Side-chain swaps in a minibinder against a PKHD-type hydroxylase

The target was a PKHD-type hydroxylase from Hyphomicrobiales.

Target sequence: MYHLRNVIERHTLTAIVQALSDADWHDGRLTAGWQARQVKYNEQIAEGSDVHQQLSDLVGSALSSSSTFLALARPKSVLPFRFSRYSPGMEYGNHADDPVMSGIRTDLSITVFLSEPESYQGGELLIEHAAGVEKVKLPAGDAIVYPSSTLHRVEKVESGQRLVAVSWIRSLIRDHAAREILLDLDLARQGLFKQHGPSRDIDLLSKSLANLTRMWVDD

Starting binder: DDDKIELLILYFKKYRQLYRDGKMSSEAKEAFLKLFHEINRASPSELEALKQKLIDLFESVRRQ

Computed backbone of the complex, before any changes:
């Protein structure tokens, strides 16, 4: 899983939160599959509304401007964002995300935090992995990216409101381990280029990264 | 800070107005997203010019 810093800038965040305060909020279970619906207790803004369309386009554009996101996700498609609100007593029980949404394979899940962590009690995102459970509660404007195949939940909100924008990514690279290898090589190449500039070693890294990408792309 | 937030709020209102009016073509969306990023990068001294740019873009799209 990957922490993206400052995906949404502070001024834009304030404007987004204000637009969301004027929106019509509906039962979040309307977008859940059969099993997830049994454990989903939150609200969402209406998909297709003018507010939804605008804010989804803006968050998507901000994400596409993140070189860190592009390197870690290698996105082919990013679904329109959903905007969710958890008021006190609301939670989302343990689940894995649907493997296909709107005809798009879901390789990665993203949560963009829109509430400051100090503004609400509870509401941590808990992500299960082989070594244990990761608790995630990030600053407003930050995001977490994690494999859609993982079990996760949102702990009950005890006070305040948890506002998030969530989406799913269809990556050019299907395999999670392959994405991690490409990211590591890309970061190493960038670091060495920053220190040394152009070199034969950078050329070999660039060639190898490109050829591994050709071998692993699932377009 | 407050001036940039006010400009972004105006930007949001003008965008939604054009969307409700059926005027947000692919070209208009691209122009508005470009302006959004210009506003984000802007210093305080640039905000008045960007406000005028927003008004001009809005009127240009509205008249289509």
């Amino acid at each position: 899983m990957y922490h993206l810093r400052n995906v949404i800038e502070r001024h834009t965040l304030t404007a987004i939160v204000q637009a969301l305060s004027d929106a019509d909020w509906h039962d979040g279970r309307l977008t859940a599959g059969w099993q997830a619906r049994q454990v989903k207790y939150n609200e969402q803004i209406a998909e297709g509304s003018d507010v939804h369309q605008q804010l989804s386009d803006l968050v998507g554009s901000a994400l596409s401007s993140s070189s860190t996101f592009l390197a870690l996700a290698r996105p082919k498609s990013v679904l329109p964002f959903r905007f969710s609100r958890y008021s006190p007593g609301m939670e989302y029980g343990n689940h894995a995300d649907d493997p296909v949404m709107s005809g798009i394979r879901t390789d990665l899940s993203i949560t963009v935090f829109l509430s400051e962590p100090e503004s609400y009690q509870g509401g941590e995102l808990l992500i299960e992995h082989a070594a244990g459970v990761e608790k995630v509660k990030l600053p407003a404007g930050d995001a977490i990216v994690y494999p859609s195949s993982t079990l996760h939940r949102v702990e009950k909100v005890e006070s305040g409101q948890r506002l998030v924008a969530v989406s799913w990514i269809r990556s050019l690279i299907r395999d999670h381990a392959a994405r991690e290898i490409l990211l590591d090589l890309d970061l190493a190449r960038q670091g060495l280029f920053k220190q040394h500039g152009p070199s034969r070693d950078i050329d070999l890294l660039s060639k190898s990264l490109a050829n591994l990408t050709r071998m692993w792309v699932d377009d | 800070d407050d001036d940039k937030i006010e400009l972004l709020i105006l930007y949001f209102k003008k965008y939604r107005q054009l969307y409700r009016d059926g005027k947000m073509s692919s070209e208009a969306k691209e122009a508005f997203l470009k302006l959004f990023h210009e506003i984000n990068r802007a210093s305080p001294s640039e905000l008045e010019a960007l406000k005028q740019k927003l008004i001009d873009l809005f009127e240009s799209v509205r008249r289509q």

Nothing here was measured, and every structure and every effect on binding came from a computer prediction.

Mutant 1. Tyr19Arg replaced an aromatic residue in the binder's first helix that rested against the target's Asp50 and Gln53. The mutant was predicted to bind far more weakly than the starting design, which remained the incumbent, the best design so far. No reliable placement on the target emerged, so there were no new contacts to inspect. A positive charge near an aspartate might sound attractive, but a flexible arginine was probably a poor substitute for a broad, rigid ring.

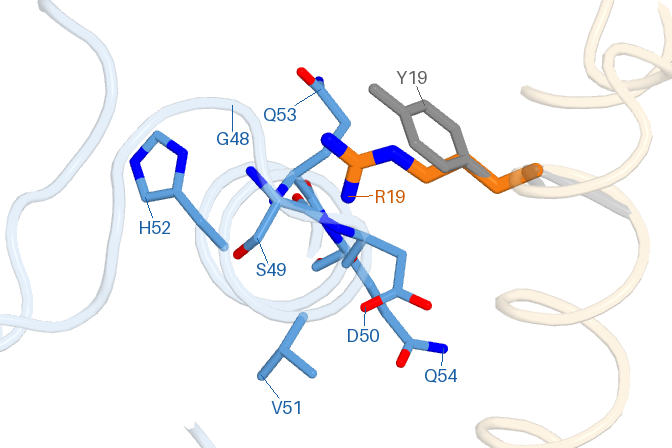
Tyr19Arg is overlaid on the earlier design's pose near target Asp50, Gln53 and Gln54, with the old side chain gray, the new one orange and target residues blue. Dashes in these pictures mark polar contacts in a single prediction; some don't hold up in repeat predictions, and the text doesn't count them.

Mutant 2. Near the start of the same helix, the binder's Lys4 lay against the target's His11, and Lys4Ala cut it back to a methyl group. This swap was predicted to weaken binding greatly and was dropped. Alanine still touched that histidine, while the binder's Asn40 gained a hydrogen bond to it and the binder's Leu8 reached target Thr12. Those contacts did not explain the loss, though lysine's length or charge may have mattered.

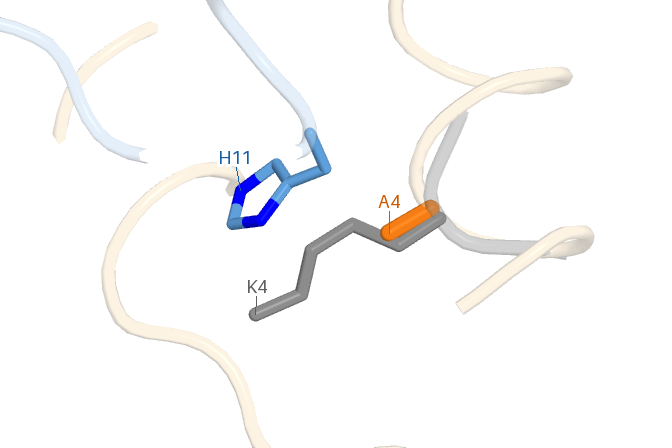
Lys4Ala is shown beside the target's His11.

Mutant 3. Arg16Lys kept the positive charge at a first-helix position that packed against the target's Asp50, Val51 and Gln54 and hydrogen-bonded to that glutamine. The swap was predicted to be very harmful, and the incumbent stayed. The mutant could not be positioned with any confidence. Charge alone was apparently insufficient, perhaps because lysine lacks arginine's flat guanidinium group, which offers both a packing surface and several hydrogen-bond donors.

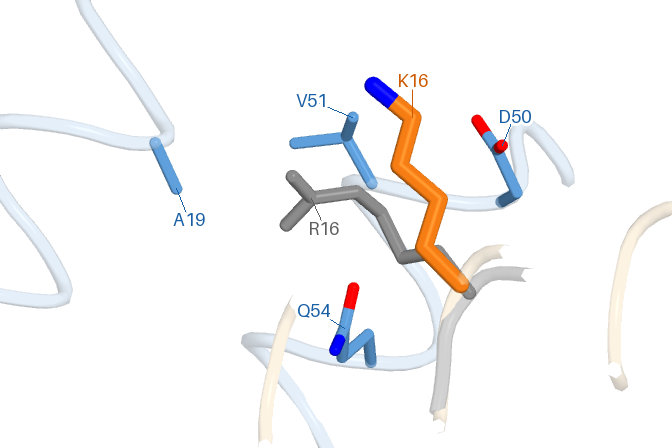
Arg16Lys is shown with the target's Ala19, Asp50, Val51 and Gln54.

Mutant 4. The binder's Tyr11, also in the first helix, only grazed the target's Gln54 and Leu58, and Tyr11Trp enlarged its ring system. Binding was predicted to be much weaker, so tyrosine was retained. Tryptophan did settle against target Gln54, but the binder's Phe12 lost touch with target Ala19, and its Asn40 with target Glu9. The bulkier ring may have bought its local contact by shifting the rest of the binder.

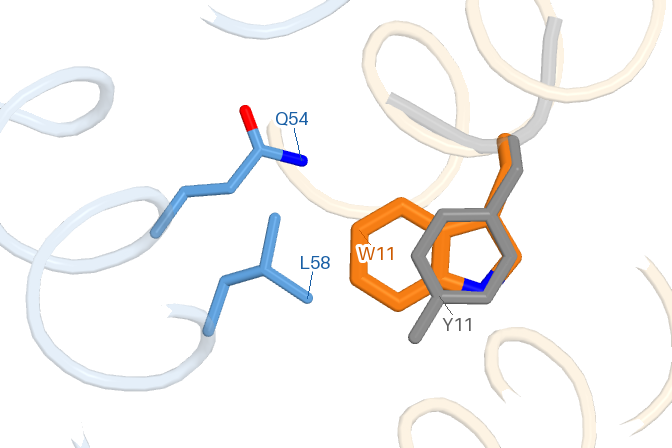
Tyr11Trp is shown with the target's Gln54 and Leu58.

Mutant 5. Arg16Asn put a short, neutral amide in place of the binder arginine that spanned the target's Asp50, Val51 and Gln54. This mutant was predicted to bind far more weakly and was set aside. As with lysine, the modelled arrangement was too uncertain to read. Asparagine can donate hydrogen bonds, but it probably lacked the reach to cover the same patch.

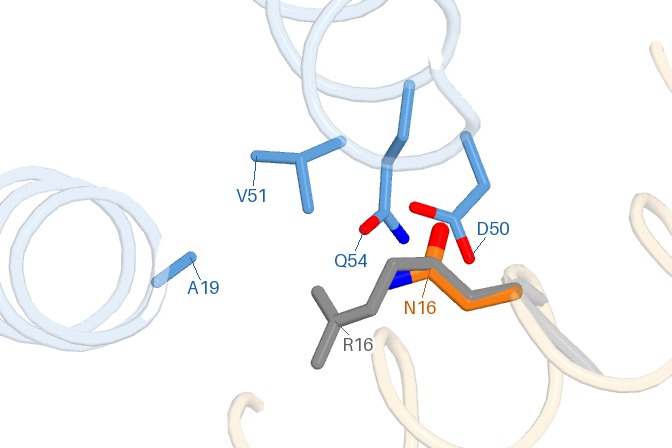
Arg16Asn is overlaid on the earlier design's pose, with the target's Ala19, Asp50, Val51 and Gln54.

Mutant 6. Phe12Ile changed the middle of the interface. The binder's Phe12 packed against the target's Ala15, Ile16, Ala19, Gln54, Leu55 and Leu58, with a backbone hydrogen bond to Gln54. The mutant was predicted to bind more tightly and became the incumbent. Isoleucine kept the backbone bond and touched only target Ala15, Gln54 and Leu58. Meanwhile the binder's Ile9 reached target Ala15 and its Tyr11 settled on target Leu58, although its Arg16 lost the hydrogen bond to target Gln54 and its Asn40 left target Glu9. A smaller hydrophobic side chain plausibly let the helix seat better, even while touching less itself.

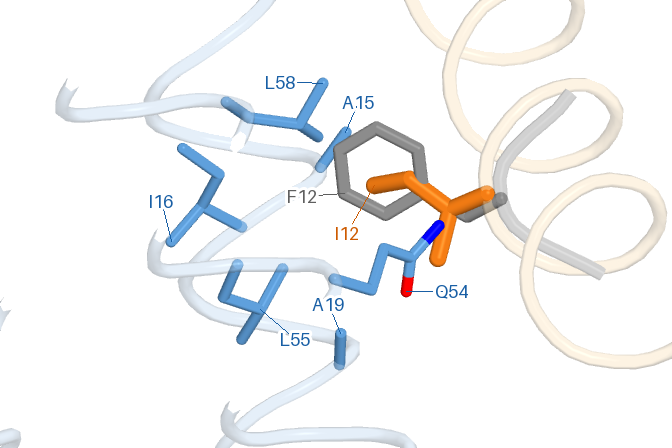
Phe12Ile is shown among the target's Ala15, Ile16, Ala19, Gln54, Leu55 and Leu58.

Mutant 7. Tyr19Arg was now made in the binder carrying Ile12, where the tyrosine leaned only on the target's Gln53. The swap was predicted to weaken binding sharply, and the incumbent held. This time the contacts could be read, and arginine both packed against that glutamine and hydrogen-bonded to it. With the same result in both backgrounds, the ring seemed to supply something that an added hydrogen bond could not replace.

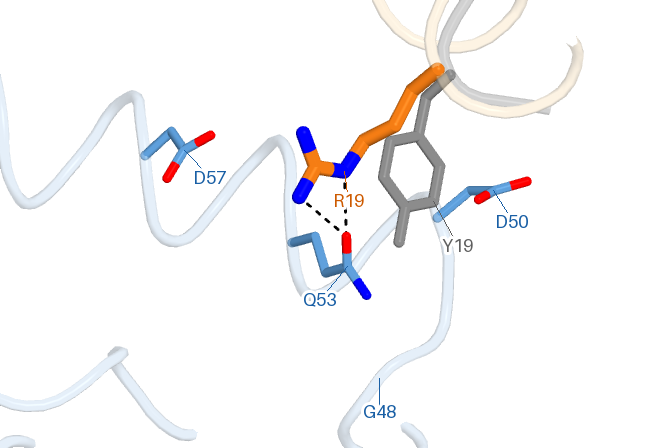
Tyr19Arg is shown with the target's Asp50, Gln53 and Asp57.

Mutant 8. Ile5Val trimmed a carbon from a residue early in the binder's first helix that touched the target's His11 and Thr14. It was predicted to be harmless but offered no clear gain, so it was not carried forward. Valine kept the same partners, suggesting that either branched hydrophobic side chain could cover this spot.

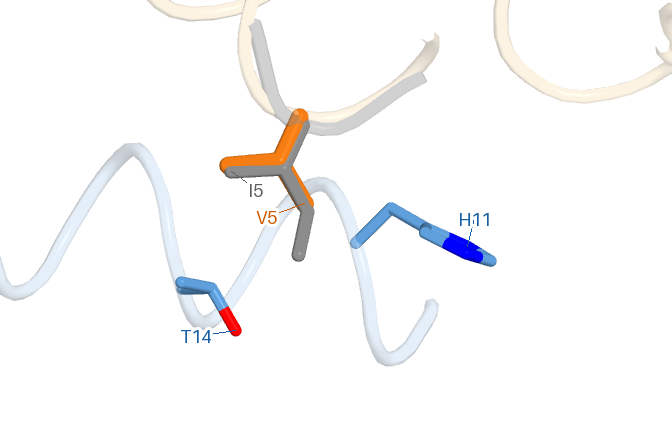
Ile5Val is shown with the target's His11 and Thr14.

Mutant 9. In the incumbent, the binder's Tyr11 rested on the target's Leu58, and Tyr11His gave it a smaller, more polar ring. The mutant was predicted to bind more weakly and was not kept. The new histidine made no lasting contact with the target, though the binder's Tyr15 gained packing on target Asp57 and its Leu33 on target Leu58. Taken with the tryptophan result, this suggested that tyrosine was about the right size to meet the leucine without disturbing its neighbours.

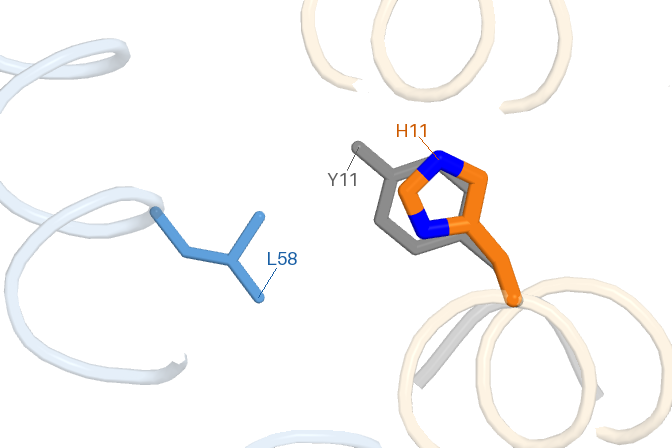
Tyr11His is shown beside the target's Leu58.

Mutant 10. In the binder's second helix, Lys29 packed against the target's Asp57 and formed a salt bridge with it. Lys29Arg exchanged one positive group for another and was predicted to leave binding essentially unchanged, so the incumbent stayed. Arginine preserved the salt bridge without the packing, and the binder's Arg16 picked up contact with target Gln54. Here, unlike at binder position 16, the basic residues appeared interchangeable.

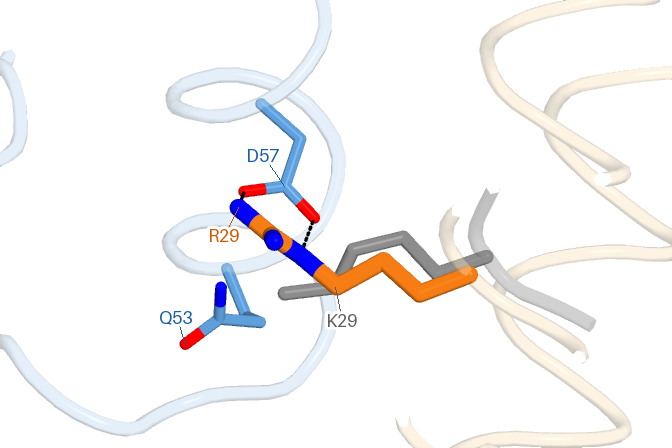
Lys29Arg is shown with the target's Gln53 and Asp57.

Mutant 11. Arg16Val placed a short hydrophobic residue where the incumbent's arginine lay across the target's Asp50 and Val51. It was predicted to be very harmful and was discarded. Valine touched target Gln54 instead, and at the far end the binder's Asp1 gained packing on target His11. The likely cost was leaving the aspartate and valine of the target beyond this side chain's reach.

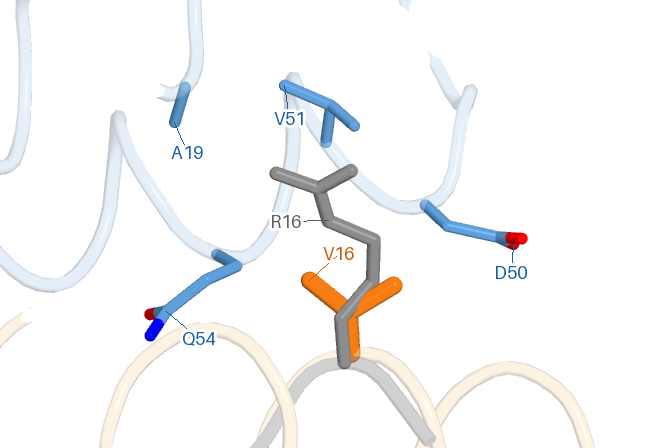
Arg16Val is shown with the target's Ala19, Asp50, Val51 and Gln54.

Mutant 12. Lys4His put an imidazole ring in place of the binder lysine lying against the target's His11. The mutant was predicted to bind much more weakly, and lysine stayed. The local contact survived, and the binder's Asn40 again gained a hydrogen bond to target His11. However, packing was lost between binder Ile9 and target Ala15, binder Ile12 and target Leu58, and binder Lys29 and target Asp57. Since alanine had also kept the local contact and fared badly, lysine's long, charged chain may have helped set the binder's overall position.

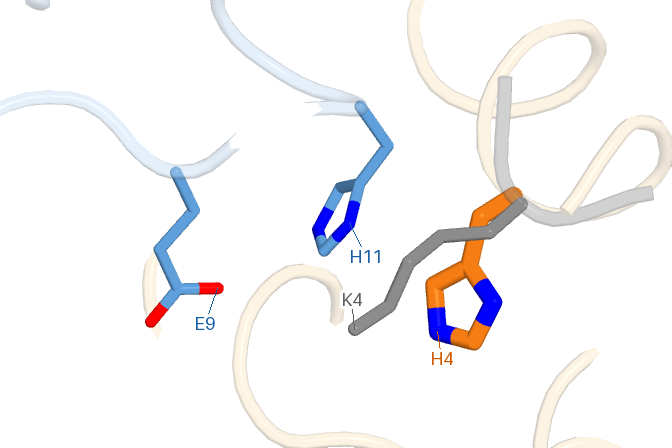
Lys4His is shown with the target's Glu9 and His11.

Mutant 13. Tyr15Gly removed an entire side chain from the binder's first helix, one that packed on the target's Gln54 and hydrogen-bonded to its Asp57. The mutant was predicted to bind far more tightly and became the incumbent, now carrying Phe12Ile + Tyr15Gly. Glycine scarcely brushed target Gln54. The binder's Ile12 traded that glutamine for target Leu55, while the binder's Arg16 took up packing on the glutamine. Glycine usually destabilises a helix, but here the space it opened probably let the neighbouring side chains fit more closely.

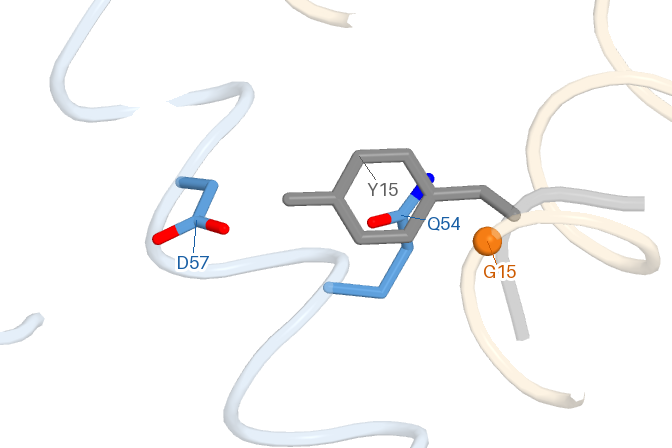
Tyr15Gly is shown with the target's Gln54 and Asp57.

Mutant 14. Leu33Asp introduced a negative charge in the binder's second helix, where leucine touched the target's Asp57 and Ser61. The swap was predicted to be roughly neutral and was not adopted. Aspartate hydrogen-bonded to target Ser61, and the binder's Phe36 gained contact with target Ser61 and Ala62. The binder's Tyr11 left target Leu58 and gained a backbone hydrogen bond to target Gln54, while the binder's Lys29 lost both its packing and its salt bridge with target Asp57. The gains and losses seemed to cancel.

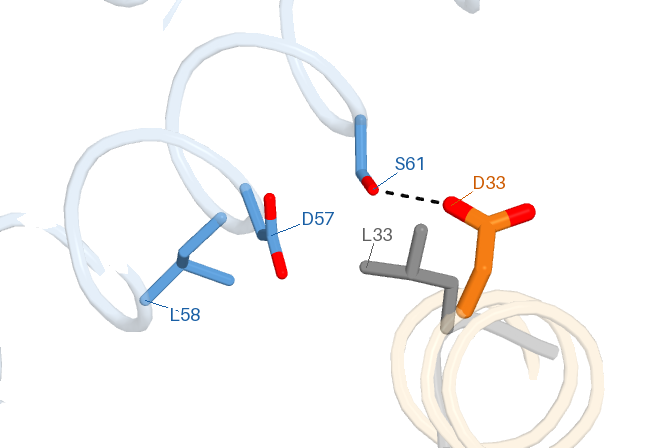
Leu33Asp is shown with the target's Asp57, Leu58 and Ser61.

Mutant 15. By now the binder's Arg16 packed against the target's Asp50, Val51 and Gln54 and formed a salt bridge with Asp50. Arg16His was predicted to weaken binding, and arginine was retained. Histidine still touched target Asp50 and Val51 but lost the salt bridge and the glutamine, while the binder's Arg20 added a backbone hydrogen bond to target Asp50. Like lysine, asparagine and valine, it lacked arginine's combination of reach, charge and a flat tip, which was probably what this patch favoured.

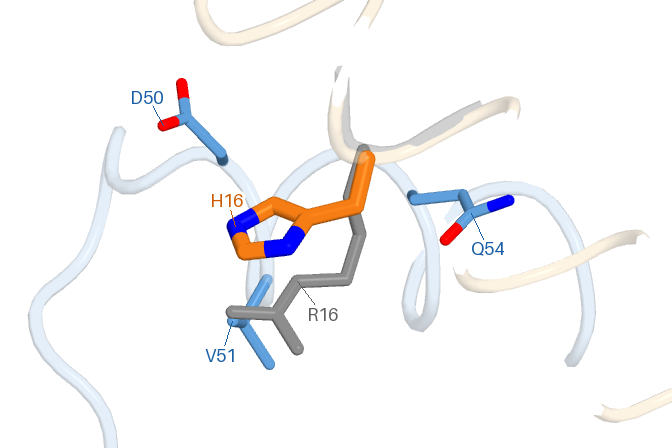
Arg16His is shown with the target's Asp50, Val51 and Gln54.

Mutant 16. Asp1His altered the binder's first residue, which sat outside the helix and hydrogen-bonded to the target's His11. It was predicted to make little difference to binding, so the incumbent stood. The new histidine had no persistent partner on the target, but the binder's Asp2 took over the hydrogen bond. A flexible end with another acid next door could apparently absorb the change.

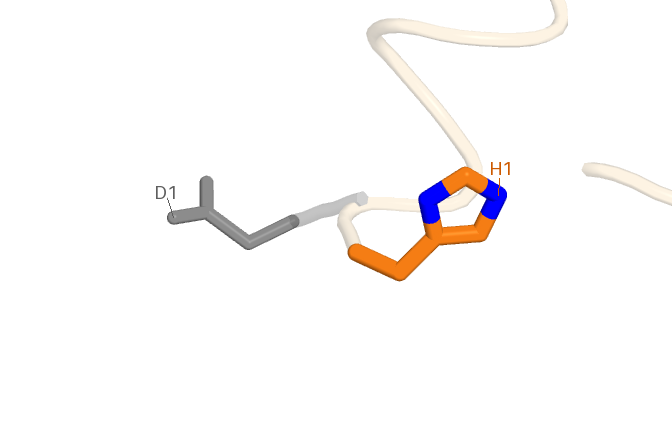
Asp1His is shown with the old binder overlaid on the new pose and no target residue near enough to draw.

Mutant 17. The binder's Asn40, in the second helix, hydrogen-bonded to the target's Thr12, and Asn40Asp turned its amide into a carboxylate. This was predicted to be harmless, with no clear benefit, and was not carried forward. Aspartate kept that bond and added one to target His11. The extra bond may have been offset by the cost of drawing a charged group away from water.

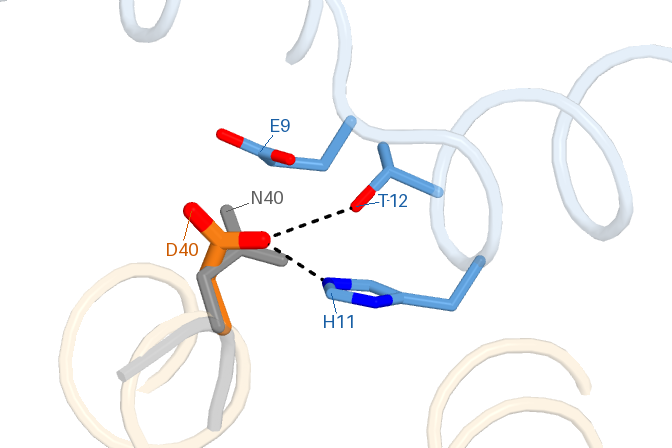
Asn40Asp is shown with the target's Glu9, His11 and Thr12.

Mutant 18. Gly15Ile placed a branched side chain where the binder's glycine made only glancing contact with the target's Gln54. The mutant was predicted to bind far more weakly, and glycine stayed. Isoleucine packed on that glutamine, but the binder's Ile12 lost target Leu55, and its Arg16 lost both the glutamine and the salt bridge to target Asp50. As with tyrosine, bulk here appeared to keep the neighbours from their preferred contacts.

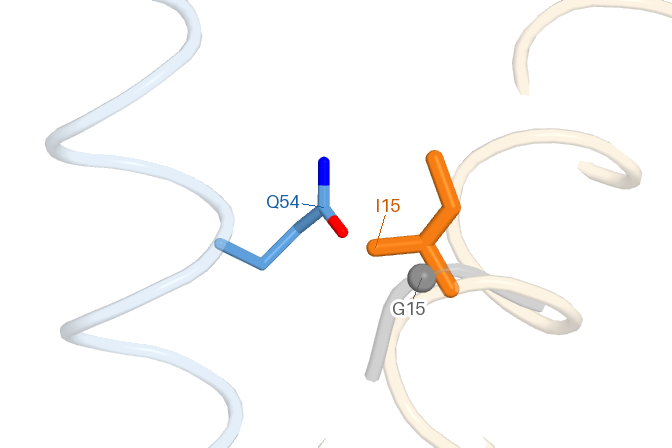
Gly15Ile is shown beside the target's Gln54.

The best design overall was mutant 13, Phe12Ile + Tyr15Gly. It was predicted to bind far more tightly than the starting binder, and its interface was modelled with confidence.

Final binder: DDDKIELLILYIKKGRQLYRDGKMSSEAKEAFLKLFHEINRASPSELEALKQKLIDLFESVRRQ

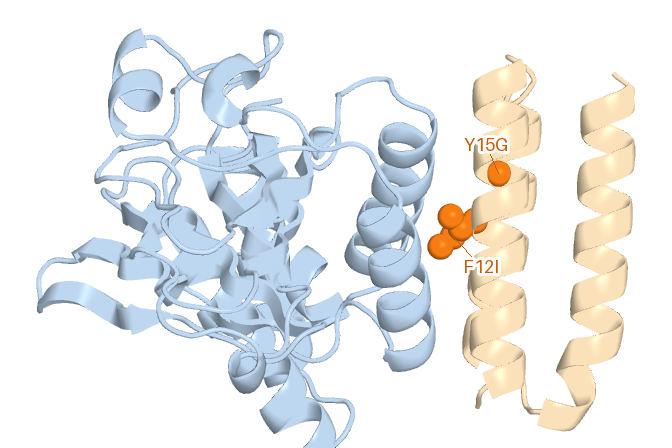
The final complex is shown with the target pale blue, the binder pale orange and the side chains that differ from the start as orange spheres.

Against this largely helical site, the predictions favoured a compact centre on the binder's first helix. That meant isoleucine at position 12, against the target's Ala15, Ile16, Leu55 and Leu58, and glycine at position 15, leaving room beside target Gln54. Around that centre they favoured the binder's Arg16 reaching target Asp50, Val51 and Gln54, its Tyr11 on target Leu58, and its Lys4 against target His11. They also favoured keeping the binder's Tyr19, which in the final design packed on target Asp50, Gln53 and Gln54 and hydrogen-bonded to target Asp57.

The binder's Leu8, Ile9 and Phe36 added hydrophobic packing, its Arg20 a salt bridge to target Asp50 and its His37 a hydrogen bond to target Ser61, but none of these was varied. The predictions allowed more freedom elsewhere in the binder, accepting histidine at 1, valine at 5, arginine at 29 and aspartate at 33 or 40. They argued against bulk at binder position 15, arginine at 19, and every replacement tried at 4, 11 and 16. Above all, they favoured side chains that let their neighbours fit, since a new contact at the swapped position was no guarantee of tighter predicted binding.